# Reading an antibody interface with a transport-associated protein

The starting design is an antibody Fv modelled against a transport-associated protein from Pseudomonadota. Its heavy chain (HC) and light chain (LC) sit together over a largely helical patch of the target.

Target sequence: MKKTTLLLTLGLAVLTPTLSGCFPAIATGVAATAAVAADRRTAGAVVEDEQLEWKISSAIQKALGDRAHVNVTSYNRIVLLTGEVPDEAAKQRAETLAKQTENVRAVVNELIIAAPSSLASRANDASLTTQVKARLVGNRDVPAHLVKVVTEGGVVYLMGLVTRREGDAATYVARTTSGVKRVVRVFEFISEAEAKRLDHAAKQSQNGR

Starting design: VH: QVQLQESGPGLVKPSETLSLTCTVSGFSISDYQLHWVRQAPGKGLEWLGVIIDGHVIFYNTPFTSRLTISVDTSKNQFSLKLSSVTAADTAVYYCARDDHGALDHWGQGTLVTVSS VL: EIVLTQSPDFQSVTPKEKVTITCRASQSILKNLHWYQQKPDQSPKLLIKHASTLESGIPSRFSGSGSGTDFTLTINSLEAEDAATYYCQQDFSPPVTFGQGTKLEIK

Predicted complex (target, then binder):
């Protein structure tokens, strides 16, 4: 058992995203020594992505209220907006709030103009996410931990810092999962050499990488 | 009704490029995954690659350096080019449509022989 | 890559008998396994998708079962027209792979 093992993805982090405005409890306890949990983002970027999700979600909830259902996902400070808003003005307002947030690199606005989705639709989306993630386990061309999977209305969004081949393999898996209507790639593509460099750096737990 | 039809030269010389086209009807290439699969005489099925919804391409690893899959969505066609062929590339080549992982419609196949 | 191993490689059977063909995956593939029939000089034909769902237009004497690593294609009351080679295929993870095939002949 490791004293300072990388525990970035502990159950505490899972519980934290369900509370609007909460800061991840593992921000200073990130131990980048867990060999199987290597992340290509720097430890600071992981924490910042969680902060961005909370800040932007909170701002959108405050501005739009219950007539909107907006999920905010950030990966390496690229922010994805999914869900339903009542009109085009609300869609643009959500995007503006995301873009105004400090350190956002880009906003991908996938909000649709519709009434908020039902609980049944959201449960189906969660099931699709679980199925896609389960299929990524054991895939030699794309390690499951490198891909963030978001499902909204049967549409699967894929985020990550991946090579072309890794991204293409993840796209295949998502698109061939029963019930998936469409796949949208929100990847940041890197070379094979850069992927190897980042994977090596993650194992060494280097600060600022 | 869904149909797929392979076309192209049946004879290719060694070291040259094998080139095939699959013409589809009854559906749009942009809405489906489409595969190339081949079968050497008397052998089993070998997967070559897929095009996903008309634009994302994934190749089987042994073929990544020699194989190009491309699409012309305006003609509802997708194509295969396999460079530097040898006698080992002699096979019946099939195109097939994917419906969430199952290959539900196949072309009739076209035999390509690599010979001097 | 995921290896699919079929059993048997070959079987000669009498009409009206029950036939069982197995497919074993080198790792769990959930229900991401499909069965095809290929007659001589024809393209493959989808029989069963997602381990157990009969494709439209396929006779009800064909059925599939299994999940994880062990899958079975069953032909109840074999007919002469069922003489063919049968393949399993996985789409759980690329590359897409096929079993080596099972050839059925009718006495």
């Amino acid at each position: 058992m490791k004293k300072t093992t990388l525990l970035l993805t502990l159950g505490l982090a899972v519980l934290t995203p369900t509370l609007s405005g909460c800061f991840p409890a593992i921000a200073t306890g990130v131990a980048a020594t867990a060999a199987v949990a290597a992340d290509r983002r720097t430890a600071g970027a992981v924490v910042e992505d969680e902060q961005l999700e909370w800040k932007i979600s909170s701002a959108i909830q405050k501005a739009l209220g219950d007539r909107a259902h907006v999920n905010v996902t950030s990966y390496n400070r690229i922010v994805l907006l999914t869900g339903e808003v009542p009109d085009e003005a609300a869609k643009q307002r959500a995007e503006t709030l995301a873009k105004q947030t400090e350190n956002v690199r880009a906003v991908v606005n996938e909000l649709i103009i519709a009434a908020p989705s039902s609980l049944a639709s959201r449960a189906n989306d969660a099931s699709l996410t679980t199925q896609v993630k389960a299929r990524l386990v054991g895939n030699r061309d794309v390690p499951a931990h490198l891909v963030k999977v978001v499902t909204e209305g049967g549409v699967v969004y894929l985020m990550g810092l991946v090579t072309r081949r890794e991204g293409d393999a993840a796209t295949y898996v998502a698109r061939t999962t029963s019930g998936v209507k469409r796949v949208v790639r929100v990847f940041e593509f890197i070379s094979e050499a850069e992927a190897k460099r980042l994977d090596h750096a993650a194992k060494q737990s280097q600060n600022g990488r | 009704q869904v149909q797929l039809q392979e076309s192209g030269p049946g004879l290719v010389k060694p070291s040259e490029t094998l080139s095939l086209t699959c013409t589809v009807s009854g559906f749009s290439i942009s809405d489906y995954q489409l595969h190339w699969v081949r079968q050497a005489p008397g052998k089993g099925l070998e997967w070559l690659g897929v095009i996903i919804d008309g634009h994302v391409i994934f190749y089987n690893t042994p073929f990544t350096s020699r194989l190009t899959i491309s699409v012309d969505t305006s003609k509802n066609q997708f194509s295969l080019k396999l460079s530097s062929v040898t006698a080992a590339d002699t096979a019946v080549y099939y195109c097939a449509r994917d419906d969430h992982g199952a290959l539900d419609h196949w072309g009739q196949g076209t035999l390509v022989t690599v010979s001097s | 890559e995921i290896v699919l191993t079929q059993s048997p490689d070959f079987q000669s059977v009498t009409p009206k008998e029950k036939v069982t063909i197995t497919c074993r995956a080198s790792q769990s593939i959930l229900k991401n396994l499909h069965w095809y029939q290929q007659k001589p000089d024809q393209s493959p034909k989808l029989l069963i998708k997602h381990a157990s769902t009969l494709e439209s237009g396929i006779p009800s004497r064909f059925s599939g079962s299994g999940s994880g690593t062990d899958f079975t294609l069953t032909i109840n009351s074999l007919e002469a027209e069922d003489a063919a080679t049968y393949y399993c295929q996985q789409d759980f993870s690329p590359p897409v792979t096929f079993g080596q095939g099972t050839k059925l002949e009718i006495k």

Numbering runs sequentially along each chain, without an antibody numbering scheme. The site centres on a target helix bearing Asp168, Ala169, Tyr172, Arg175 and Thr176. CDR-H2 lies along it, with HC Asp53 forming a salt bridge to target Arg175. CDR-H3 reaches the loop after that helix, while CDR-L3 spans from target Tyr172 to Arg135 on another helix.

All structures and effects described here come from computational prediction, and none is measured. Each mutant is made from, and compared with, the best design so far, called the incumbent.

## CDR-L3 and CDR-H1

What does LC P94L do, given that this CDR-L3 proline rests against target Ala169 and Tyr172?

Result: Computed binding goes down sharply. The mutant cannot be placed on the target with confidence, so its contacts are unknown. Proline is compact and restrains the backbone, and leucine may loosen the loop or crowd the helix.

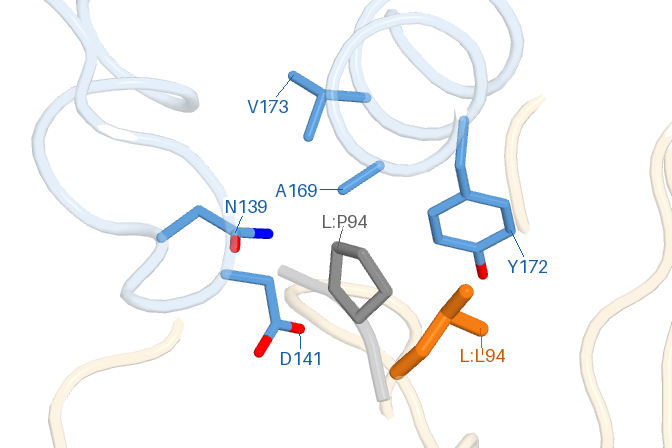
LC P94L is shown near target Ala169, Tyr172 and Val173, with the old side chain gray, the new one orange and target residues blue. Throughout, dashed lines are the polar contacts of just the one model drawn; the discussion ignores those that don't recur across predictions.

LC Asp91 holds target Arg135 through a salt bridge and a backbone hydrogen bond. What happens with LC D91E?

Result: Computed binding goes down, and no reliable pose emerges. Glutamate keeps the charge but adds a methylene, which suggests that the extra length fits poorly.

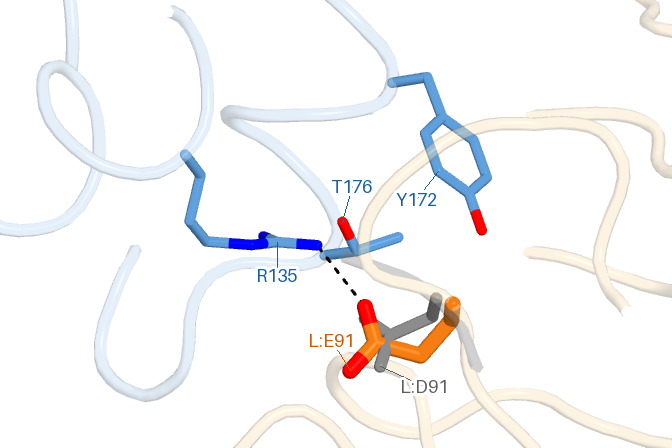
LC D91E is shown with target Arg135, Tyr172 and Thr176.

HC Tyr32, in CDR-H1, has no lasting contact with the target. Does HC Y32S matter?

Result: Computed binding goes up greatly, and this mutant becomes the incumbent. Serine makes no lasting contact either, but the interface shifts elsewhere. Target Tyr172 gains contact with HC Phe58 and a backbone hydrogen bond from LC Asp91, while HC Val50, Ile52 and Val56 part from target Tyr172, Thr171 and Arg185, respectively. Removing the ring may let the loops settle differently, though direct contacts do not explain the gain.

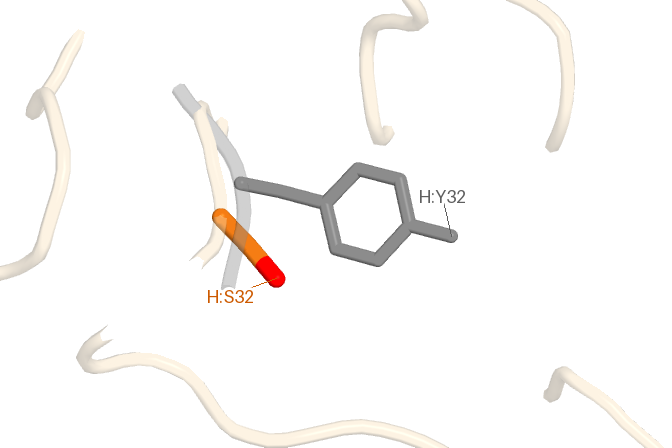
HC Y32S is shown with no target residue near enough to draw.

## CDR-H2 and CDR-H3 along the helix and loop

HC Phe58 lies against target Asp168 and Tyr172. HC His100 covers target Thr176, Thr177 and Ser178 and hydrogen-bonds to the backbone of Val180. How do HC F58R and HC H100S fare together?

Result: Computed binding falls steeply, leaving no trustworthy model of the complex. Arginine puts a flexible, charged chain where a ring lay, and serine has less reach than histidine. Either edit, or both, could be responsible.

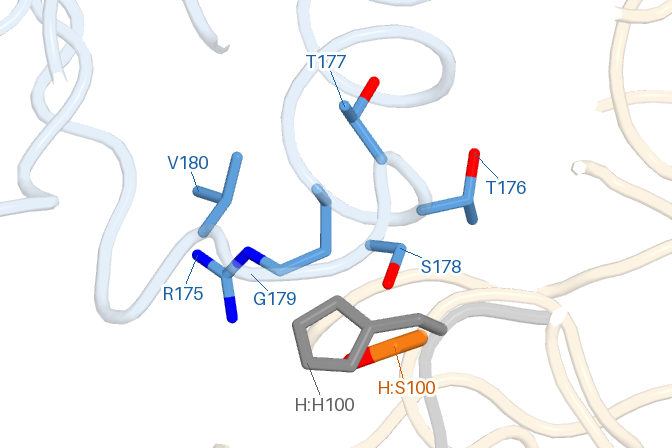
HC H100S is shown beside target residues Arg175 through Val180.

What if HC F58V alone replaces the ring that meets target Asp168 and Tyr172?

Result: Computed binding drops. Valine still touches target Asp168 but misses Tyr172. HC Val50, HC Val56 and LC Ser93 pick up contacts, while the backbone hydrogen bonds from HC Asp31 to target Arg175 and from LC Asp91 to target Tyr172 disappear. Valine is probably too short to span this part of the helix.

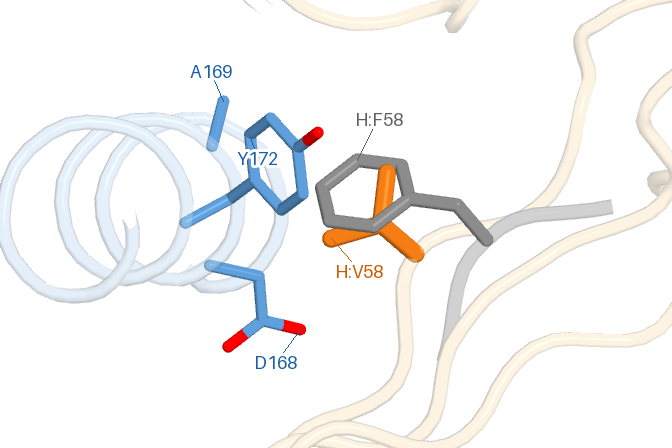
HC F58V is shown with target Asp168, Ala169 and Tyr172.

And what does HC H100E do alone, where histidine meets target Thr176 through Ser178 and the Val180 backbone?

Result: There is a large fall in computed binding, and the pose becomes uncertain. One plausible reason is that a negative charge is costly to bury against this loop, particularly near backbone carbonyls.

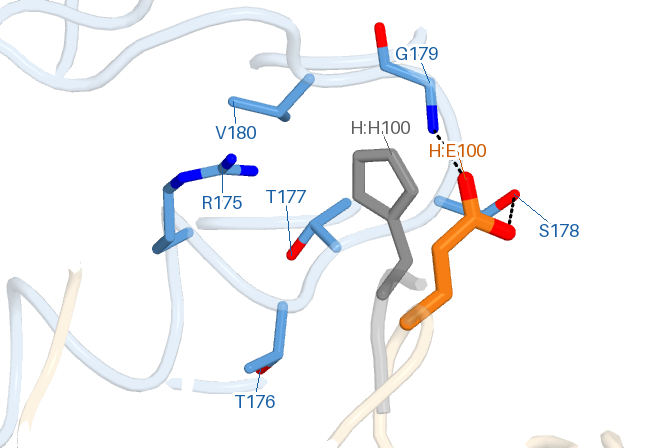
HC H100E is shown beside target residues Arg175 through Val180.

## Around the target's arginines

HC His55, in CDR-H2, only grazes Arg185 on a target strand. What follows from HC H55E?

Result: Computed binding goes up, and the edit joins HC Y32S in the incumbent. Glutamate forms a salt bridge with target Arg185. Turning a marginal contact into a charge pair is the likely source of the gain.

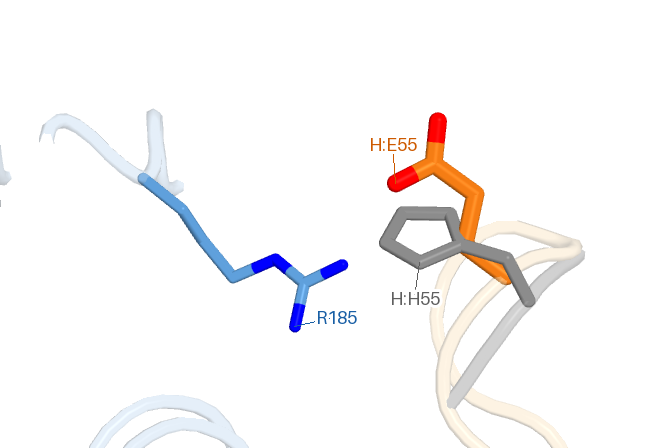
HC H55E is shown with target Arg185.

HC Gln33 leans on target Arg175, and LC Asp91 now makes backbone hydrogen bonds to target Arg135 and Tyr172. What comes of pairing HC Q33I with LC D91S?

Result: Computed binding rises, so both edits pass into the incumbent. Isoleucine keeps the contact with target Arg175, serine keeps the backbone bonds, and LC Leu30 gains contact with target Ala134. Isoleucine may suit the hydrocarbon stem of the arginine, and backbone bonds need no acidic side chain, but neither edit can be credited separately.

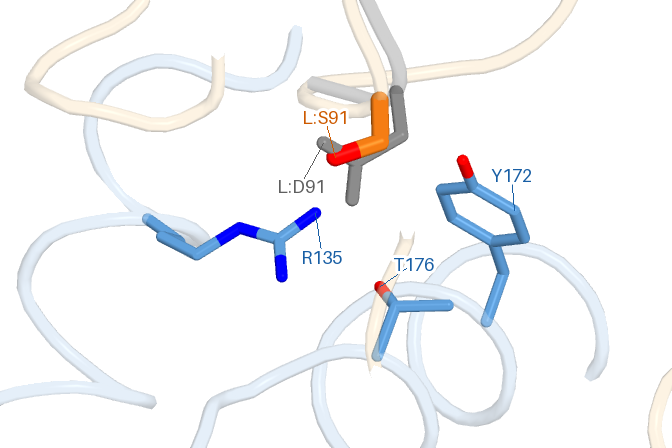
LC D91S is shown with target Arg135, Tyr172 and Thr176.

HC Asp53 forms a salt bridge with target Arg175. How does HC D53Y compare?

Result: Computed binding goes down a long way. Tyrosine touches target Arg175 and hydrogen-bonds to it, but the charge pair is gone. That arginine also loses its contacts with HC Asp31 and Ile52, and HC His100 slips off target Thr176. The bulky, neutral ring appears to unsettle its neighbours.

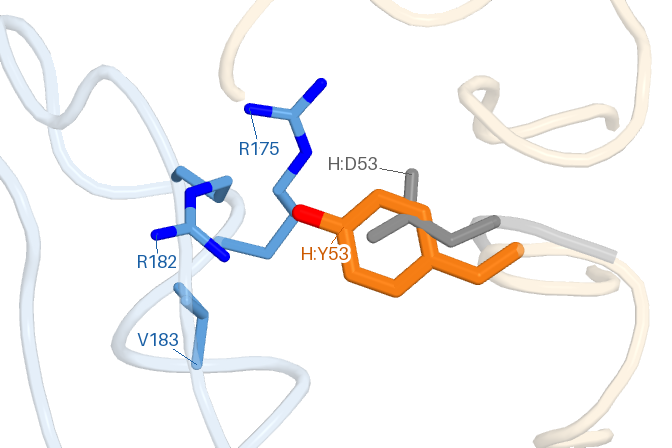
HC D53Y is shown with target Arg175, Arg182 and Val183.

Target Arg175 meets both the hydrocarbon of HC Ile33 and the charge of HC Asp53. What happens when HC I33F and HC D53A come together?

Result: Computed binding declines. Phenylalanine spreads across target Tyr172, Arg175 and Thr176, whereas alanine has no consistent contact. The wider coverage probably fails to repay the lost salt bridge, although the two effects cannot be separated.

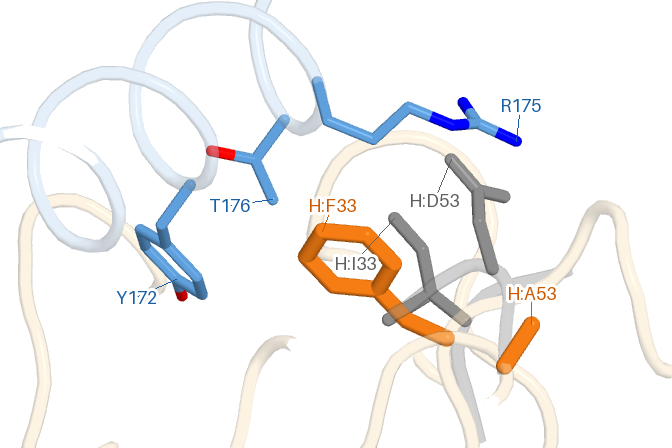
HC I33F and HC D53A are shown with target Tyr172, Arg175 and Thr176.

## CDR-H1 and CDR-L2

In the incumbent, HC Ser32 just brushes target Arg175. What does HC S32E do?

Result: Computed binding holds about level, and the incumbent keeps serine. Glutamate also only brushes the arginine, with no salt bridge. Since serine and glutamate fare alike, the earlier gain here probably comes from removing tyrosine.

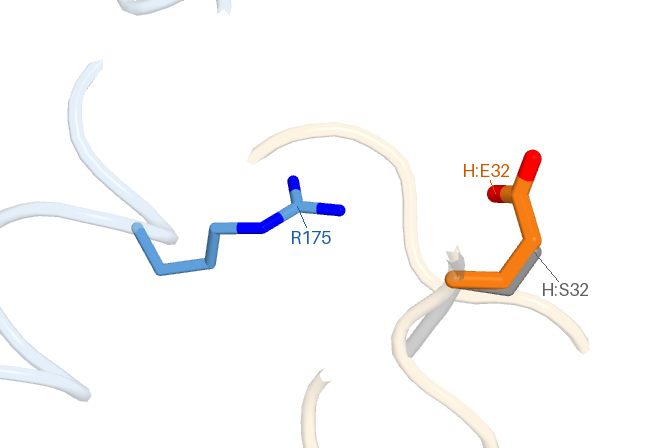
HC S32E is shown with target Arg175.

LC His50, in CDR-L2, makes glancing contact with target Ser178. What is the effect of LC H50S?

Result: Computed binding is essentially unchanged, and the edit is not kept. Serine's contact is just as faint, so this position seems to contribute little with either residue.

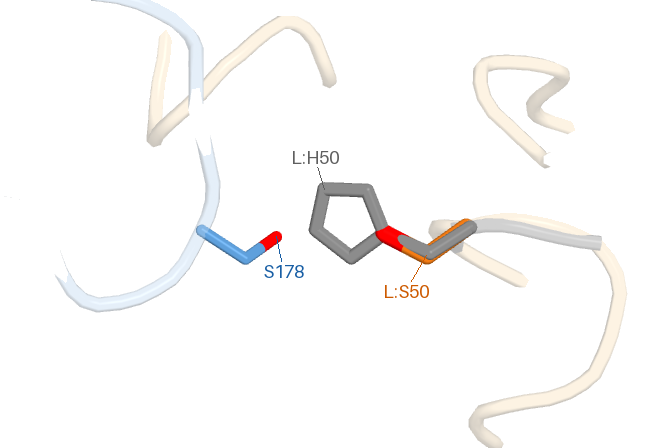
LC H50S is shown with target Ser178.

## Across CDR-L3, CDR-H2 and CDR-H3

LC Ser91 makes backbone hydrogen bonds to target Arg135 and Tyr172. How does LC S91K fare?

Result: Computed binding drops heavily. Those bonds survive, but HC His100 loses its hold on target Thr176, Thr177 and the Val180 backbone. Lysine may crowd CDR-H3, and it brings positive charge near target Arg135. Glutamate also lowers computed binding here, so length is a likely shared problem.

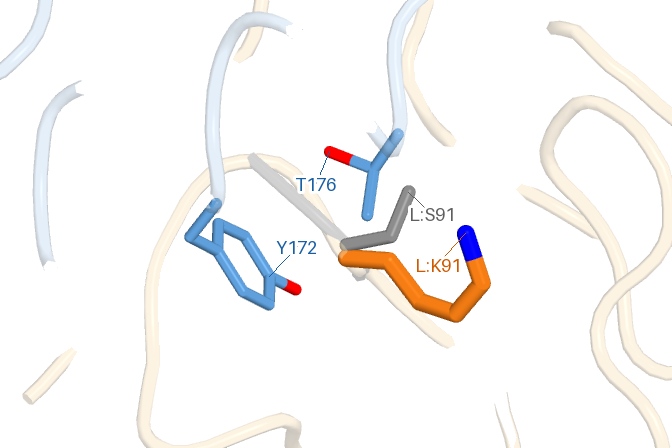
LC S91K is shown with target Tyr172 and Thr176.

HC Glu55 pairs with target Arg185. What happens when HC E55D shortens the side chain?

Result: Computed binding stays about the same, and the incumbent retains glutamate. Aspartate makes the same salt bridge, suggesting that charge matters more here than exact reach.

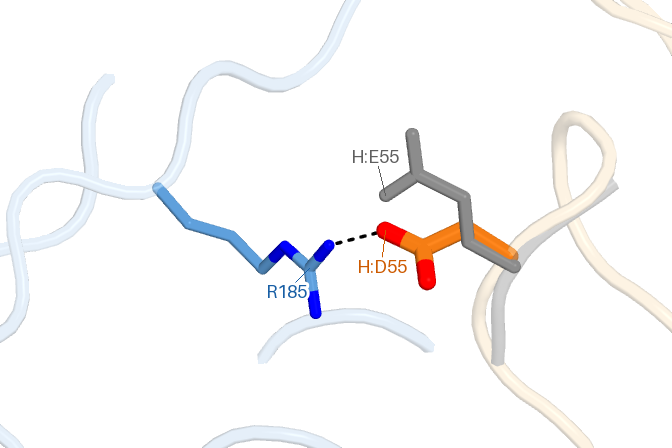
HC E55D is shown with target Arg185.

What about HC E55Y with HC G101L, replacing the acid paired with target Arg185 and a CDR-H3 glycine that skims target Thr176?

Result: Computed binding goes far down. Tyrosine lies against target Arg185 without a salt bridge, and leucine meets target Ser178. HC His100 again parts from target Thr176, Thr177 and Val180. Lost charge pairing and a distorted CDR-H3 could both contribute, in unknown shares.

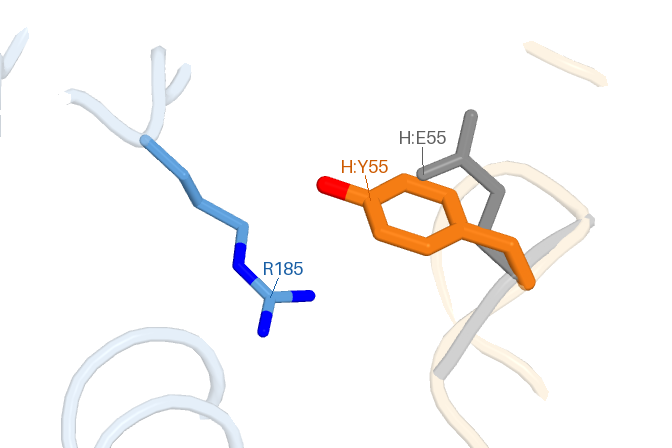
HC E55Y is shown with target Arg185.

HC Ile52 sits against target Tyr172 and Arg175. What does HC I52P change?

Result: Computed binding goes down. Proline keeps contact with target Tyr172 but not Arg175, and neighbouring HC Asp53 loses its salt bridge. Proline's shorter reach and constrained backbone may reshape this part of CDR-H2.

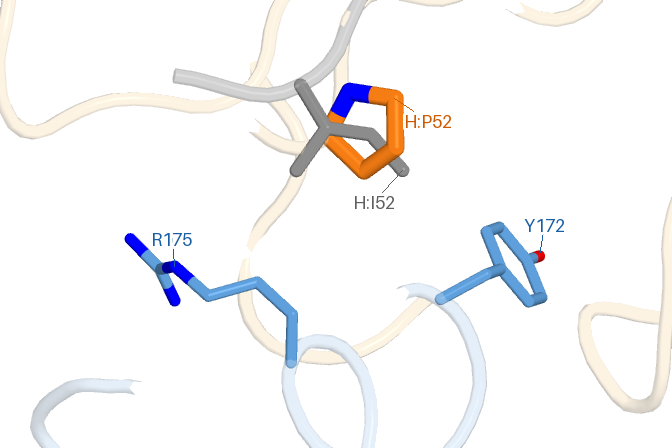
HC I52P is shown with target Tyr172 and Arg175.

HC Phe58 now covers target Asp168, Ala169 and Tyr172, while HC His100 meets target Thr176 through Ser178 and the Val180 backbone. What follows from HC F58L together with HC H100G?

Result: Computed binding hardly moves, and the incumbent stands. Leucine reaches both target Asp168 and Tyr172, while glycine only grazes Thr176 and Ser178. HC Ile33 gains contact with target Thr176, HC Val56 meets target Arg185, and LC Ser93 hydrogen-bonds to target Asn139. These gains may offset the missing histidine. Its contacts are dispensable in this pairing, so their loss alone may not explain the earlier declines.

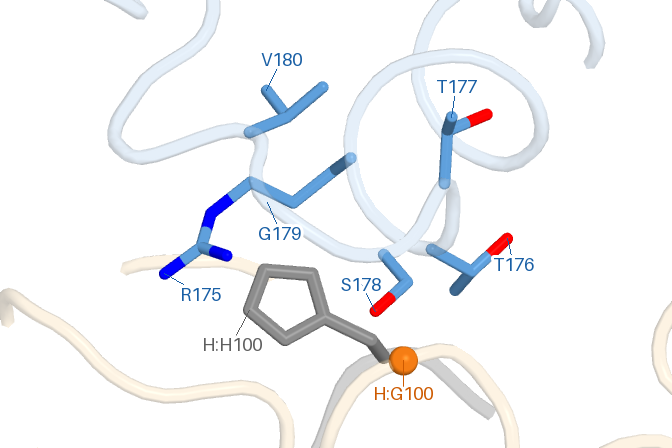
HC H100G is shown beside target residues Arg175 through Val180.

## The whole interface

The best design in the series carries HC Y32S, HC Q33I, HC H55E and LC D91S. Its computed binding is far above that of the start, and its interface is predicted with confidence.

Final design: VH: QVQLQESGPGLVKPSETLSLTCTVSGFSISDSILHWVRQAPGKGLEWLGVIIDGEVIFYNTPFTSRLTISVDTSKNQFSLKLSSVTAADTAVYYCARDDHGALDHWGQGTLVTVSS VL: EIVLTQSPDFQSVTPKEKVTITCRASQSILKNLHWYQQKPDQSPKLLIKHASTLESGIPSRFSGSGSGTDFTLTINSLEAEDAATYYCQQSFSPPVTFGQGTKLEIK

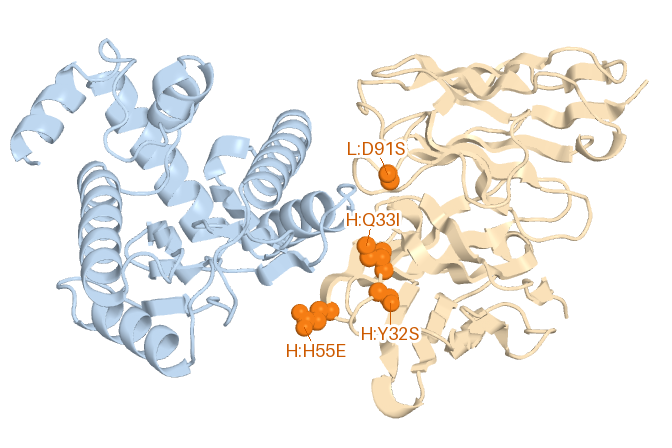
The whole final complex is shown with the target pale blue, the binder pale orange and the side chains that differ from the start as orange spheres.

The predictions favor a binder that meets target Arg175 and Arg185 with acids: aspartate at HC 53, and either glutamate or aspartate at HC 55. Around target Tyr172 they favor nonpolar contact from HC Ile52, LC Pro94 and a side chain with enough reach at HC 58. Phenylalanine serves there, as does leucine when paired with HC H100G.

Target Arg135 is held by backbone hydrogen bonds from LC 91 and LC Phe92. The predictions prefer a short side chain at LC 91, with serine doing well alongside isoleucine at HC 33. At HC 32, they favor serine or glutamate over tyrosine despite little direct contact. Histidine suits HC 100, though glycine is tolerated in the pairing tested.

For predicted binding, avoid long charged side chains at LC 91, leucine at LC 94, proline at HC 52, valine at HC 58, glutamate at HC 100, and edits that give up the salt bridges to target Arg175 or Arg185.